Scientist: This site asks a binder to do two things at once. Much of it is the face of neighbouring strands, greasy and partly aromatic, which calls for close-fitting nonpolar side chains. Yet lysines and a histidine sit among those strands, and the loops at the edge offer bare backbone groups. A binder must cover the grease without stranding a charge or leaving a polar group unpaired. The target is the SdiA-regulated domain-containing protein from Roseivirga, perhaps only one domain of it.

Target sequence: MAIHPLTGEAYVLSAHKRALMVFGTDGKPKNLTELKRSLFPQPEGIAFAPNGDLFISNEVEGDGGTLLWFKLNNGN

The binder is a 91-residue minibinder. Its N-terminal loop, helix 1 and helix 4 face the target.

Starting binder, the first template: SNEPKILPSNYEGGGASREMAVELARIIIESDPEAFGEDIERYFRLLEEARGDSEALIAIAERILAQASDEGDIALYKRFLRNLVEWLKSQ

Backbone model:
Amino acid sequence: MAIHPLTGEAYVLSAHKRALMVFGTDGKPKNLTELKRSLFPQPEGIAFAPNGDLFISNEVEGDGGTLLWFKLNNGN
Amino acid sequence: SNEPKILPSNYEGGGASREMAVELARIIIESDPEAFGEDIERYFRLLEEARGDSEALIAIAERILAQASDEGDIALYKRFLRNLVEWLKSQ
């Protein structure tokens, strides 16, 4: 689980379903987004940089894994 | 936008779902193997069987909430699942 540094929302990673769940600061559910298997073969870790950029790690047997970097979208 | 959207970059709208309740309940069990012990696989099976049945899902979720500890992140996961159970009851 990672807490968004700007909004305080909780981002909960489901490796089993390949899904990302978001809960508000009041603990209420916000959404569930499915993660594409082609980009998230085995998601295992989630973290935020202080600026709100999101990182998701994937485990890959024998190859050390991958780290995906998603810049915070500030709108249009 | 300038970047491909493959994640929830839309924080507007959305809401609860039975899928969220099932996945969060699984995460609680996986995070608390000492509390669940030999019950782990049985709960996973019950959750899958109850996925389309809100009353069954409420019953199983409440049992999981009662059995899980409040250690570390589990307390926060339980708060989220309680909110999902309340949502299920309101449907």

Colleague: Structures and outcomes alike are computed here, so experiments might tell a different story. A variant that scores above the template replaces it; otherwise the template stays.

Scientist: Take p.Ser1Glu + p.Phe80Leu + p.Leu84Ile first. Residue 1 is in the loop, and 80 and 84 are in helix 4.

Colleague: The variant is predicted to bind worse, so the template stays. Phe80 lies against the target's Ala10, Val12, Phe23 and Gly27, and Leu84 against its Phe23 and Pro29; Ser1 has no steady partner. The variant's docking is too uncertain to read new contacts. Losing the aromatic ring at 80 may weaken the greasy contact, but three mutations arrive together and none can be blamed alone.

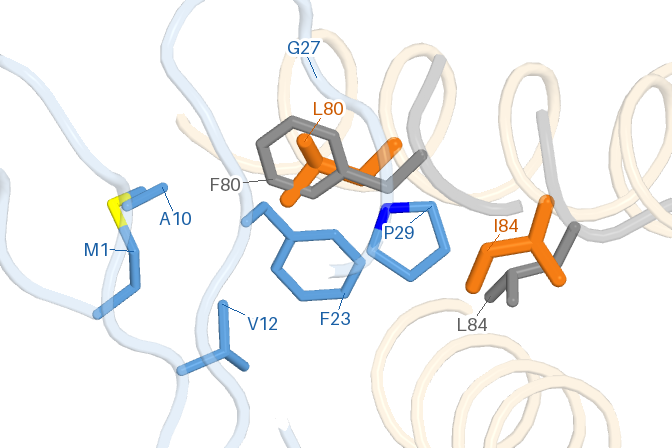
Close-up of p.Phe80Leu + p.Leu84Ile, old side chains gray, new ones orange and target residues blue, including Phe23 and Pro29. Dashes in these pictures mark polar contacts in a single prediction; the description keeps to bonds found in a majority of the models.

Scientist: What about p.Glu3Asn + p.Ile6Phe, both in the N-terminal loop?

Colleague: The predicted effect is positive, and both mutations enter the template. Ile6 sits on the target's Leu39, Phe40 and Phe70; Phe6 sits instead on Leu20, Thr33 and Leu35. Asn3 grazes Phe70 and Lys71, where Glu3 has no steady contact. In helix 1, Leu24 gains the target's Met21, while Ala16 loses Pro29 and Met20 loses Phe23 and Asn31. Contacts move more than they grow, so they don't clearly explain the gain.

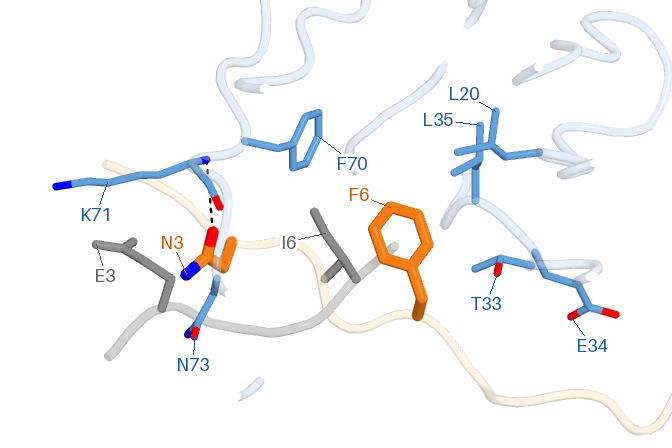
Close-up of p.Ile6Phe + p.Glu3Asn, with target residues including Leu20, Thr33, Leu35 and Phe70.

Scientist: Next, p.Tyr77Asn alone, in helix 4.

Colleague: It is predicted to be damaging, and the template keeps Tyr77. The tyrosine rests on the target's Met1 and Val12; Asn77 only brushes the same two. Asparagine is smaller, more polar and has no ring, so it probably covers these nonpolar neighbours poorly. As a single mutation, this one isolates the effect.

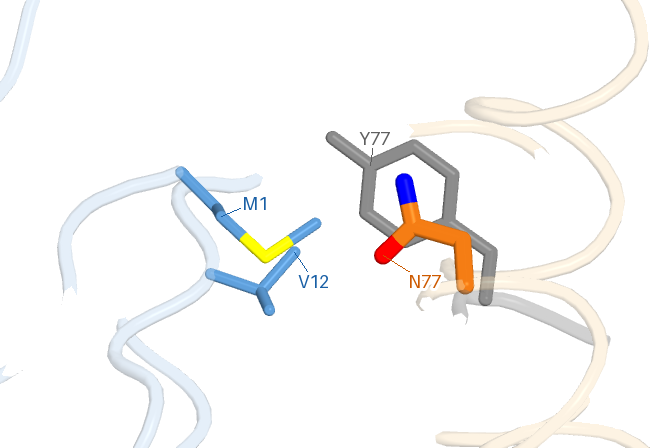
Close-up of p.Tyr77Asn beside the target's Met1 and Val12.

Scientist: And p.Phe6Gln + p.Arg79Phe, one in the loop and one in helix 4?

Colleague: This variant scores above the template and becomes the new one. Phe6 gives up Leu20, Thr33 and Leu35 of the target, and Gln6 merely grazes Phe70. At 79, the arginine's hydrogen bond to the backbone of the target's Asp26 gives way to a phenylalanine packed on Asp26 and Gly27. Nearby, Asn83 gains contact with Gly27, while Leu24 loses Met21. The new ring at 79 may outweigh the loss at 6, but the pair doesn't prove it.

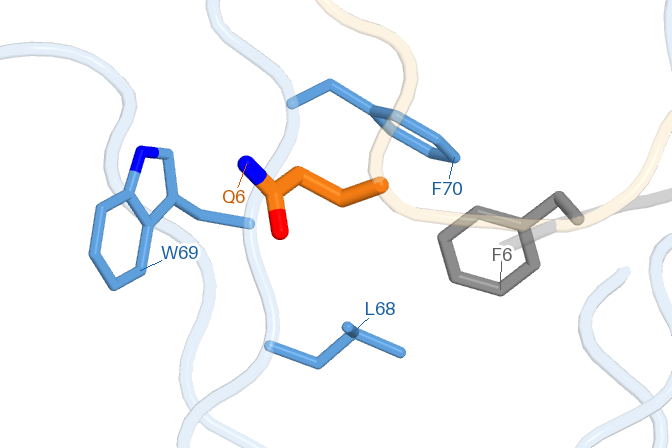
Close-up of p.Phe6Gln, the old binder laid onto the new pose, with the target's Leu68, Trp69 and Phe70.

Scientist: Then p.Pro4Val + p.Glu23Arg + p.Leu76Val: loop, helix 1 and helix 4.

Colleague: It scores far below the template, which is unchanged. Pro4 touches the target's Lys71 and Leu76 touches Met1. Glu23 does more, with a hydrogen bond to Ser14 and contact with Lys17 and Met21. No dependable docking emerges for the variant. Arg23 would bring positive charge towards Lys17, a likely source of repulsion, though the other two mutations may contribute.

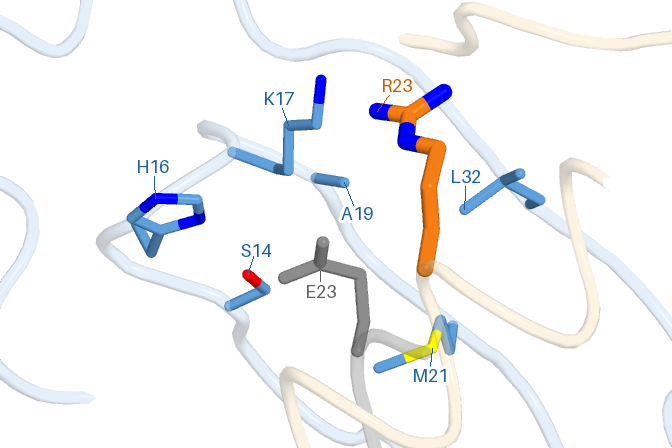
Close-up of p.Glu23Arg, the variant laid onto the earlier design's pose, with target residues including Ser14, Lys17 and Met21.

Scientist: What does p.Arg26Glu do, one turn further along helix 1?

Colleague: It is predicted to be strongly damaging, so Arg26 stays. The arginine lies against the target's His16; Glu26 has only faint contact with His16 and Lys17. Charge alone doesn't account for this, since a glutamate near a lysine might be expected to help. The contacts show only that a solid one is lost, and the size of the drop remains partly unexplained.

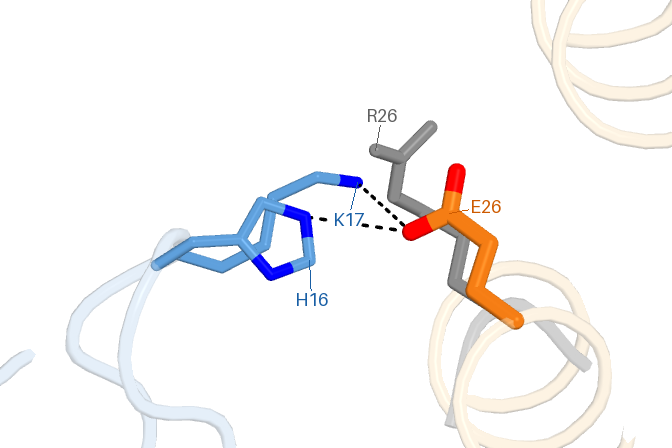
Close-up of p.Arg26Glu near the target's His16 and Lys17.

Scientist: Now p.Glu23Lys + p.Asp73Ser, in helices 1 and 4.

Colleague: The predicted effect is strongly negative, and neither mutation is kept. In the template, Glu23 bonds to the target's Ser14 and lies along Lys17 and Met21, while Asp73 rests on Met1. The model finds no reliable placement for the variant. Lys23 would face Lys17 with like charge, which plausibly hurts, but Ser73 changes too.

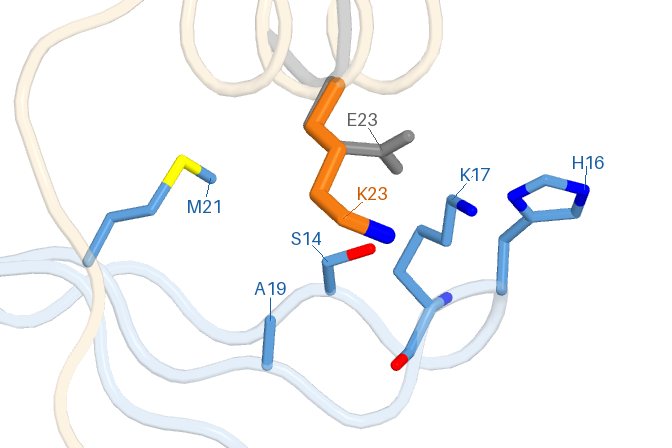
Close-up of p.Glu23Lys, the variant laid onto the earlier design's pose, with the target's Ser14, His16, Lys17, Ala19 and Met21.

Scientist: Consider p.Glu19Met + p.Glu23Asp, both in helix 1. The second keeps the negative charge.

Colleague: This one is predicted to bind far worse, and the template holds. Glu19 has only light contact with the target's Lys17 and Leu32, so the better-connected residue is Glu23, with its Ser14 hydrogen bond. The variant's pose is again untrustworthy. Aspartate is a carbon shorter than glutamate and may not reach the same partners, but the pair leaves the share of each mutation open.

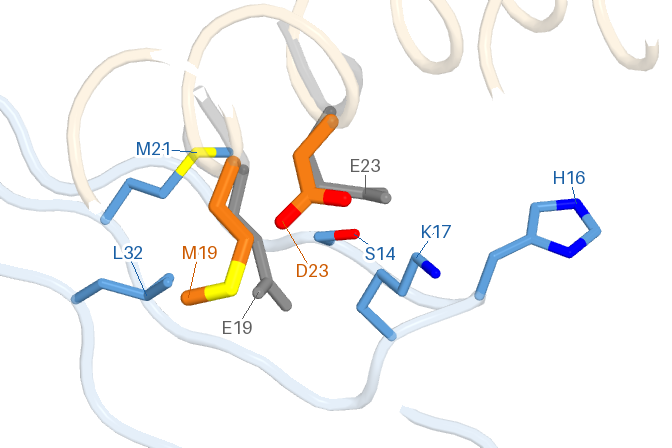
Close-up of p.Glu23Asp + p.Glu19Met, with target residues including Ser14, Lys17, Met21 and Leu32.

Scientist: And p.Ile27Arg by itself, also in helix 1?

Colleague: Strongly damaging, according to the prediction; Ile27 remains. The isoleucine has light contact with the target's Val12, Leu13, Ser14 and Met21. Arg27 has equally light contact with Met1, Val12 and Leu13. The number of neighbours hardly changes, but their nature matters: a charged group among mostly nonpolar side chains probably pays a cost that isoleucine avoids.

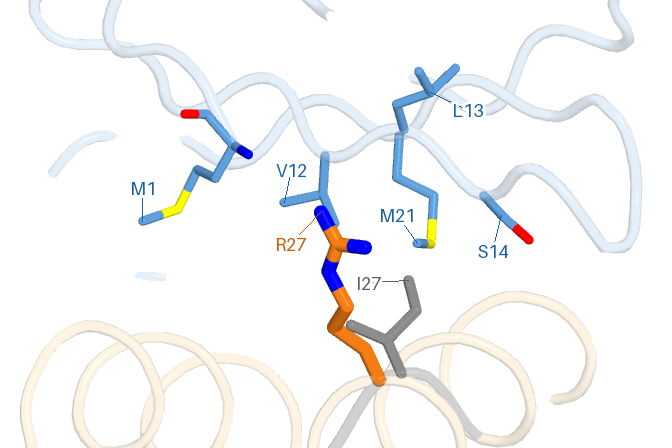
Close-up of p.Ile27Arg, with the target's Met1, Val12, Leu13, Ser14 and Met21.

Scientist: p.Tyr11Trp puts a larger ring in the loop. What follows?

Colleague: It is predicted to be tolerated, scoring level with the template, which keeps Tyr11. Tyrosine sits on the target's Leu32; tryptophan spreads over Lys30, Asn31 and Leu32. The binder's Pro8 also gains a backbone hydrogen bond to Thr33. These additions bring no predicted benefit, and the contacts don't say why. A longer list of contacts isn't automatically a better interface.

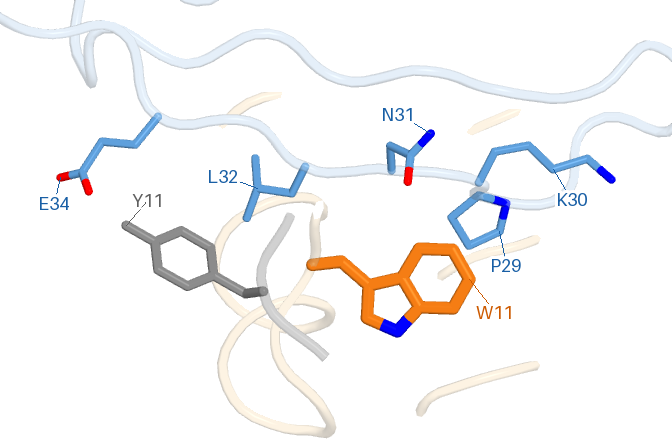
Close-up of p.Tyr11Trp, with target residues including Lys30, Asn31 and Leu32.

Scientist: Back to helix 1, with p.Glu19Phe alone.

Colleague: The variant is predicted to bind better, and Phe19 joins the template. Glu19 only skims the target's Lys17 and Leu32. Phe19 settles firmly on Lys17, Ala19 and Leu32, and the whole pose shifts with it. A large nonpolar ring likely suits Ala19 and Leu32 better than a charged side chain does.

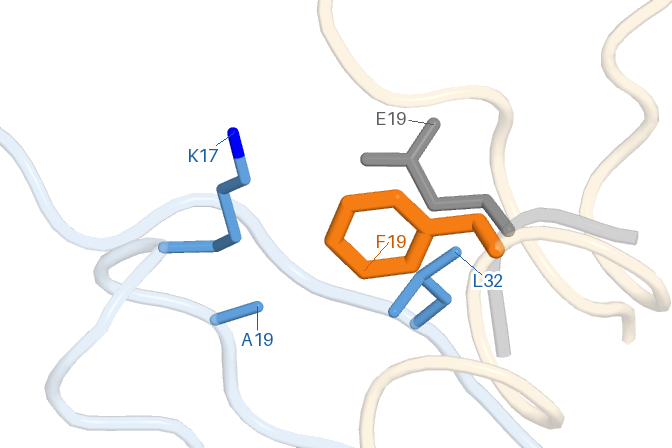
Close-up of p.Glu19Phe against the target's Lys17, Ala19 and Leu32.

Scientist: What of p.Gln6Phe + p.Phe44Leu + p.Leu84Val? Position 44 is in helix 2.

Colleague: It scores above the template, and all three mutations carry forward. Gln6 has no steady partner, whereas Phe6 now packs on the target's Tyr11. Residue 44 makes no steady contact before or after. At 84, a firm hold on Phe23 and Pro29 becomes a light one. The pose shifts: Phe80 gains Met1, and Asn83 gains a hydrogen bond to the backbone of Gly27 plus contact with Lys28. Aromatic contact at 6 may help, but the three can't be separated.

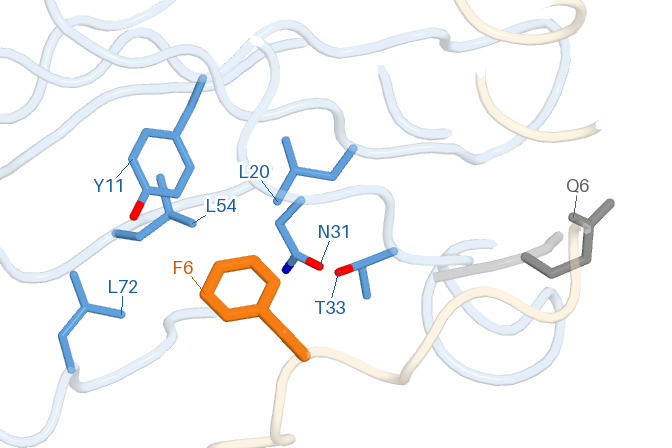
Close-up of p.Gln6Phe, the old binder laid onto the new pose, with target residues including Tyr11, Leu20 and Leu72.

Scientist: Then p.Tyr11Trp + p.Glu23Asn + p.Phe80His, across the loop and helices 1 and 4.

Colleague: The predicted effect is strongly negative, and the template stands. It has Tyr11 on the target's Leu32, Glu23 bonded to Ser14 beside Lys17 and Met21, and Phe80 across Met1, Ala10, Val12, Phe23 and Gly27. No credible docking replaces that. Asn23 lacks the negative charge that suits Lys17, one likely contributor. Tryptophan at 11 is tolerated alone, which points towards the other two without dividing the blame.

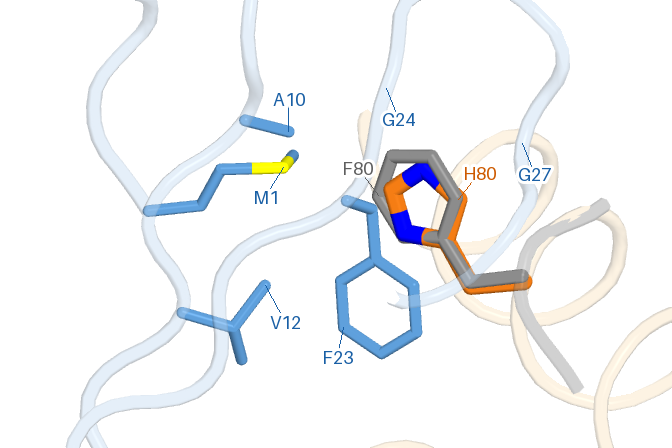
Close-up of p.Phe80His, with target residues including Met1, Val12, Phe23 and Gly27.

Scientist: How does p.Leu7Trp + p.Phe80Ile fare, in the loop and helix 4?

Colleague: It scores far below the template and is dropped. The backbone of Leu7 bonds to the target's Thr33; Trp7 packs on Glu34 instead. Phe80 touches five target residues, but Ile80 keeps only Phe23. Met20 gains Phe23, yet Asp73 loses Met1, and Asn83 loses both its hydrogen bond to Gly27 and its contact with Lys28. Isoleucine, smaller and without a ring, probably covers the patch less fully, though Trp7 may share the fault.

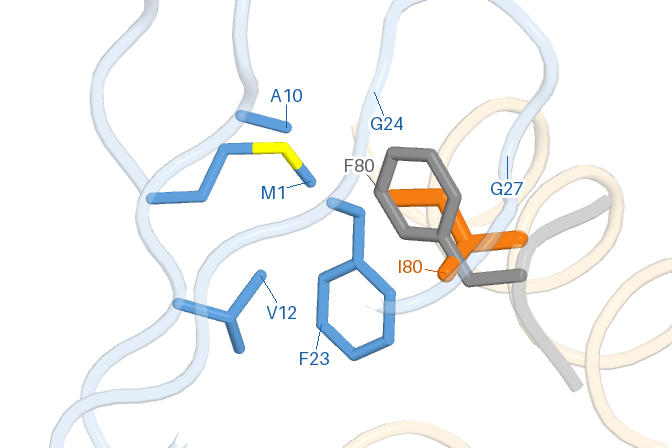
Close-up of p.Phe80Ile, with target residues including Met1, Ala10, Val12 and Phe23.

Scientist: Try p.Phe19Met, which keeps position 19 nonpolar.

Colleague: It is predicted to bind worse than the template, so Phe19 stays. Methionine still packs on the target's Lys17 and Leu32 but loses Ala19. The ring's broader surface is the likely difference, and here a single mutation tests it.

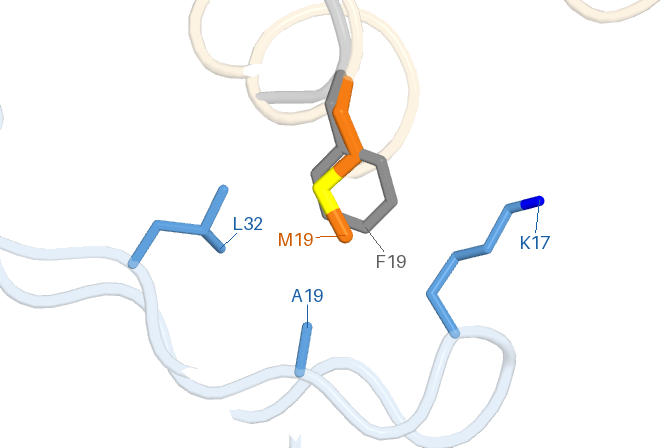
Close-up of p.Phe19Met, with the target's Lys17, Ala19 and Leu32.

Scientist: And p.Ala16Thr, near the start of helix 1?

Colleague: Predicted to be neutral, and the template keeps Ala16. Either residue has only a glancing contact with the target's Leu32. With so little at stake, a small polar addition probably changes little.

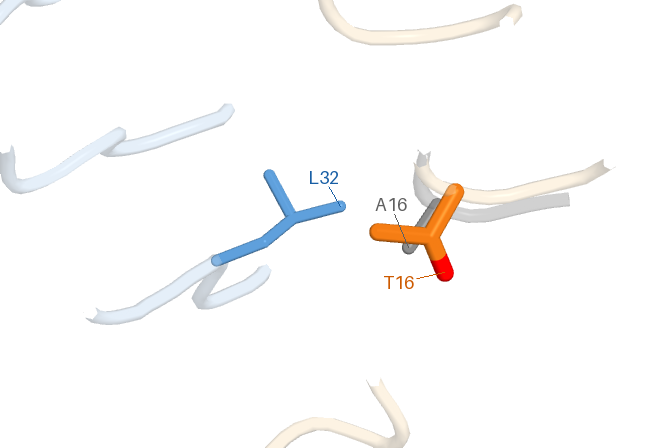
Close-up of p.Ala16Thr near the target's Leu32.

Scientist: Now p.Pro4Tyr + p.Phe80Leu, loop and helix 4 together.

Colleague: The pair is predicted to be tolerated, no better and no worse, and the template is unchanged. Pro4 rests on the target's Phe70. Tyr4 reaches much further, with hydrogen bonds to His4 and the backbone of Gly52, and packing on His4, Tyr11, Phe48, Leu54, Phe70, Lys71 and Leu72. Asn3 and Met20 gain contacts too. Against that, Leu80 keeps only Phe23 and Gly27, and Asn83 loses its hydrogen bond to Gly27 and its contact with Lys28. Gains and losses may cancel, but neither mutation is tested alone.

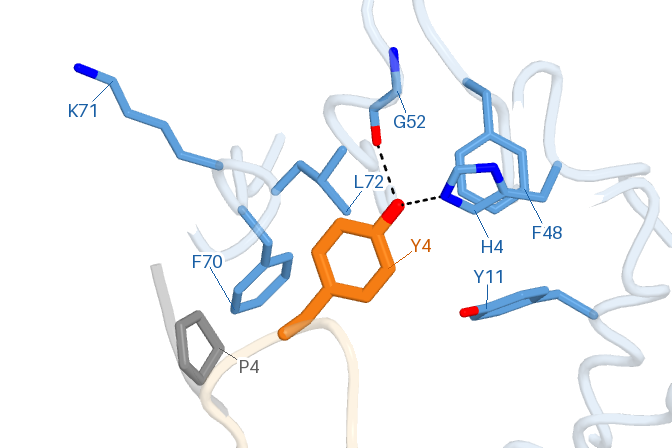
Close-up of p.Pro4Tyr, the old binder laid onto the new pose, with target residues including His4, Tyr11, Gly52 and Phe70.

Scientist: What happens with p.Phe6Ser + p.Phe80Gln?

Colleague: This is predicted to be strongly damaging, and both phenylalanines stay. Phe6 packs on the target's Tyr11, but Ser6 finds no steady partner. Gln80 keeps Met1 and Phe23 and loses Ala10, Val12 and Gly27. The pose shifts, costing Phe79 its hold on Asp26 and Gly27 and Asp73 its hold on Met1, while Met20 gains Phe23 and Trp87 gains Lys28. Two polar side chains replacing aromatic ones probably suit this greasy surface badly, in unknown proportion.

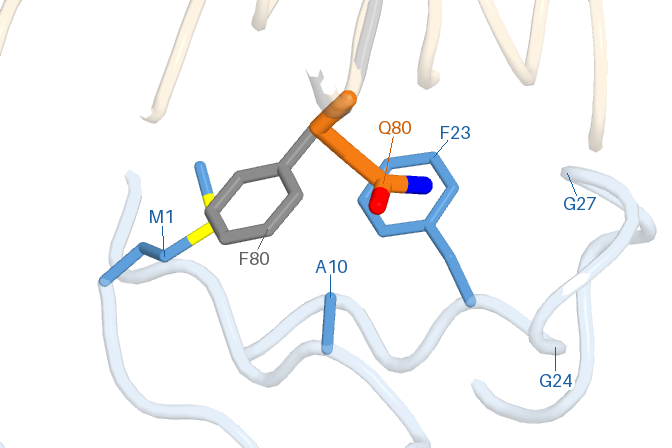
Close-up of p.Phe80Gln, the old binder laid onto the new pose, with target residues including Met1, Ala10 and Phe23.

Scientist: And p.Met20Thr + p.Phe79Asp, in helices 1 and 4?

Colleague: It scores far below the template, which remains. Met20 packs on the target's Met21, Pro29 and Leu32, and Phe79 on Asp26 and Gly27. The variant yields no pose worth interpreting. Asp79 would bring negative charge towards the target's Asp26, a plausible penalty, but Thr20 also gives up nonpolar bulk, so the cause stays shared.

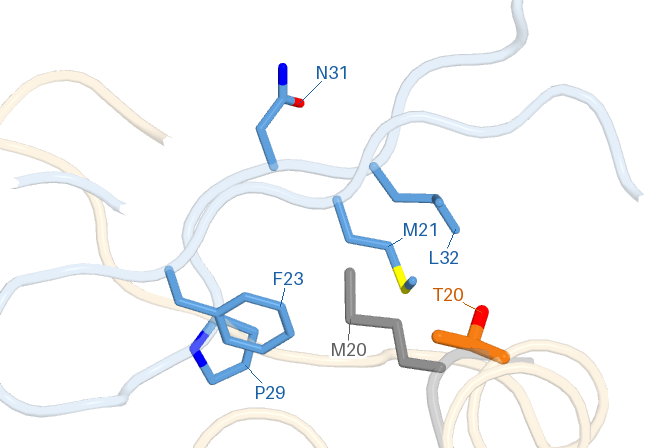
Close-up of p.Met20Thr, the variant laid onto the earlier design's pose, with target residues including Met21, Pro29 and Leu32.

Scientist: Which design stands at the end, and how does it differ from the start?

Colleague: The template from p.Gln6Phe + p.Phe44Leu + p.Leu84Val is the best overall, and it is predicted to bind far better than the start. It carries Asn3, Phe6, Phe19, Leu44, Phe79 and Val84. Its interface is modelled with confidence, though Arg51 sits close to the target's Lys17 with like charge, a possible weak spot.

Final binder: SNNPKFLPSNYEGGGASRFMAVELARIIIESDPEAFGEDIERYLRLLEEARGDSEALIAIAERILAQASDEGDIALYKFFLRNVVEWLKSQ

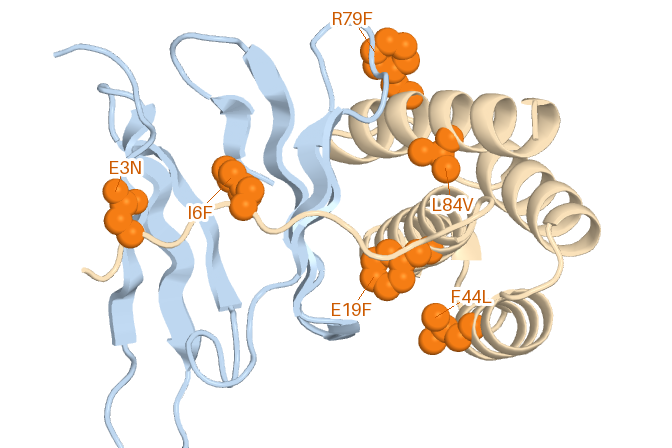
The whole final complex, target pale blue and binder pale orange, with side chains that differ from the start as orange spheres.

Scientist: So what does this target want from a binder?

Colleague: The predictions favor a nonpolar, largely aromatic surface with a few well-placed polar groups. The clearest lessons come from single mutations. Position 19 favors phenylalanine over both glutamate and methionine, against the target's Lys17, Ala19 and Leu32. Position 77 favors tyrosine over asparagine on Met1 and Val12. Position 27 favors isoleucine over arginine, and position 26 favors arginine over glutamate beside His16.

Other lessons keep their doubt because mutations came together. Glu23 looks important: arginine, lysine, aspartate and asparagine all appear in strongly damaging variants, which fits a need for both its charge and its length near Ser14 and Lys17. Phe80 looks like the best choice on the patch around Phe23. No variant replacing it scores higher, although leucine is tolerated alongside Tyr4. Phe79 arrives in a favorable pair, and aspartate there in a damaging one. Met20 probably belongs in the nonpolar core too.

Position 6 is less settled, since phenylalanine and glutamine each appear in improved variants. Positions 11 and 16 are permissive: tryptophan and threonine, respectively, change little.

What the predictions advise against is positive charge at 23, charge at 27, and polar or undersized replacements where the binder covers grease. They also warn against counting contacts, because a mutation can add several and gain nothing.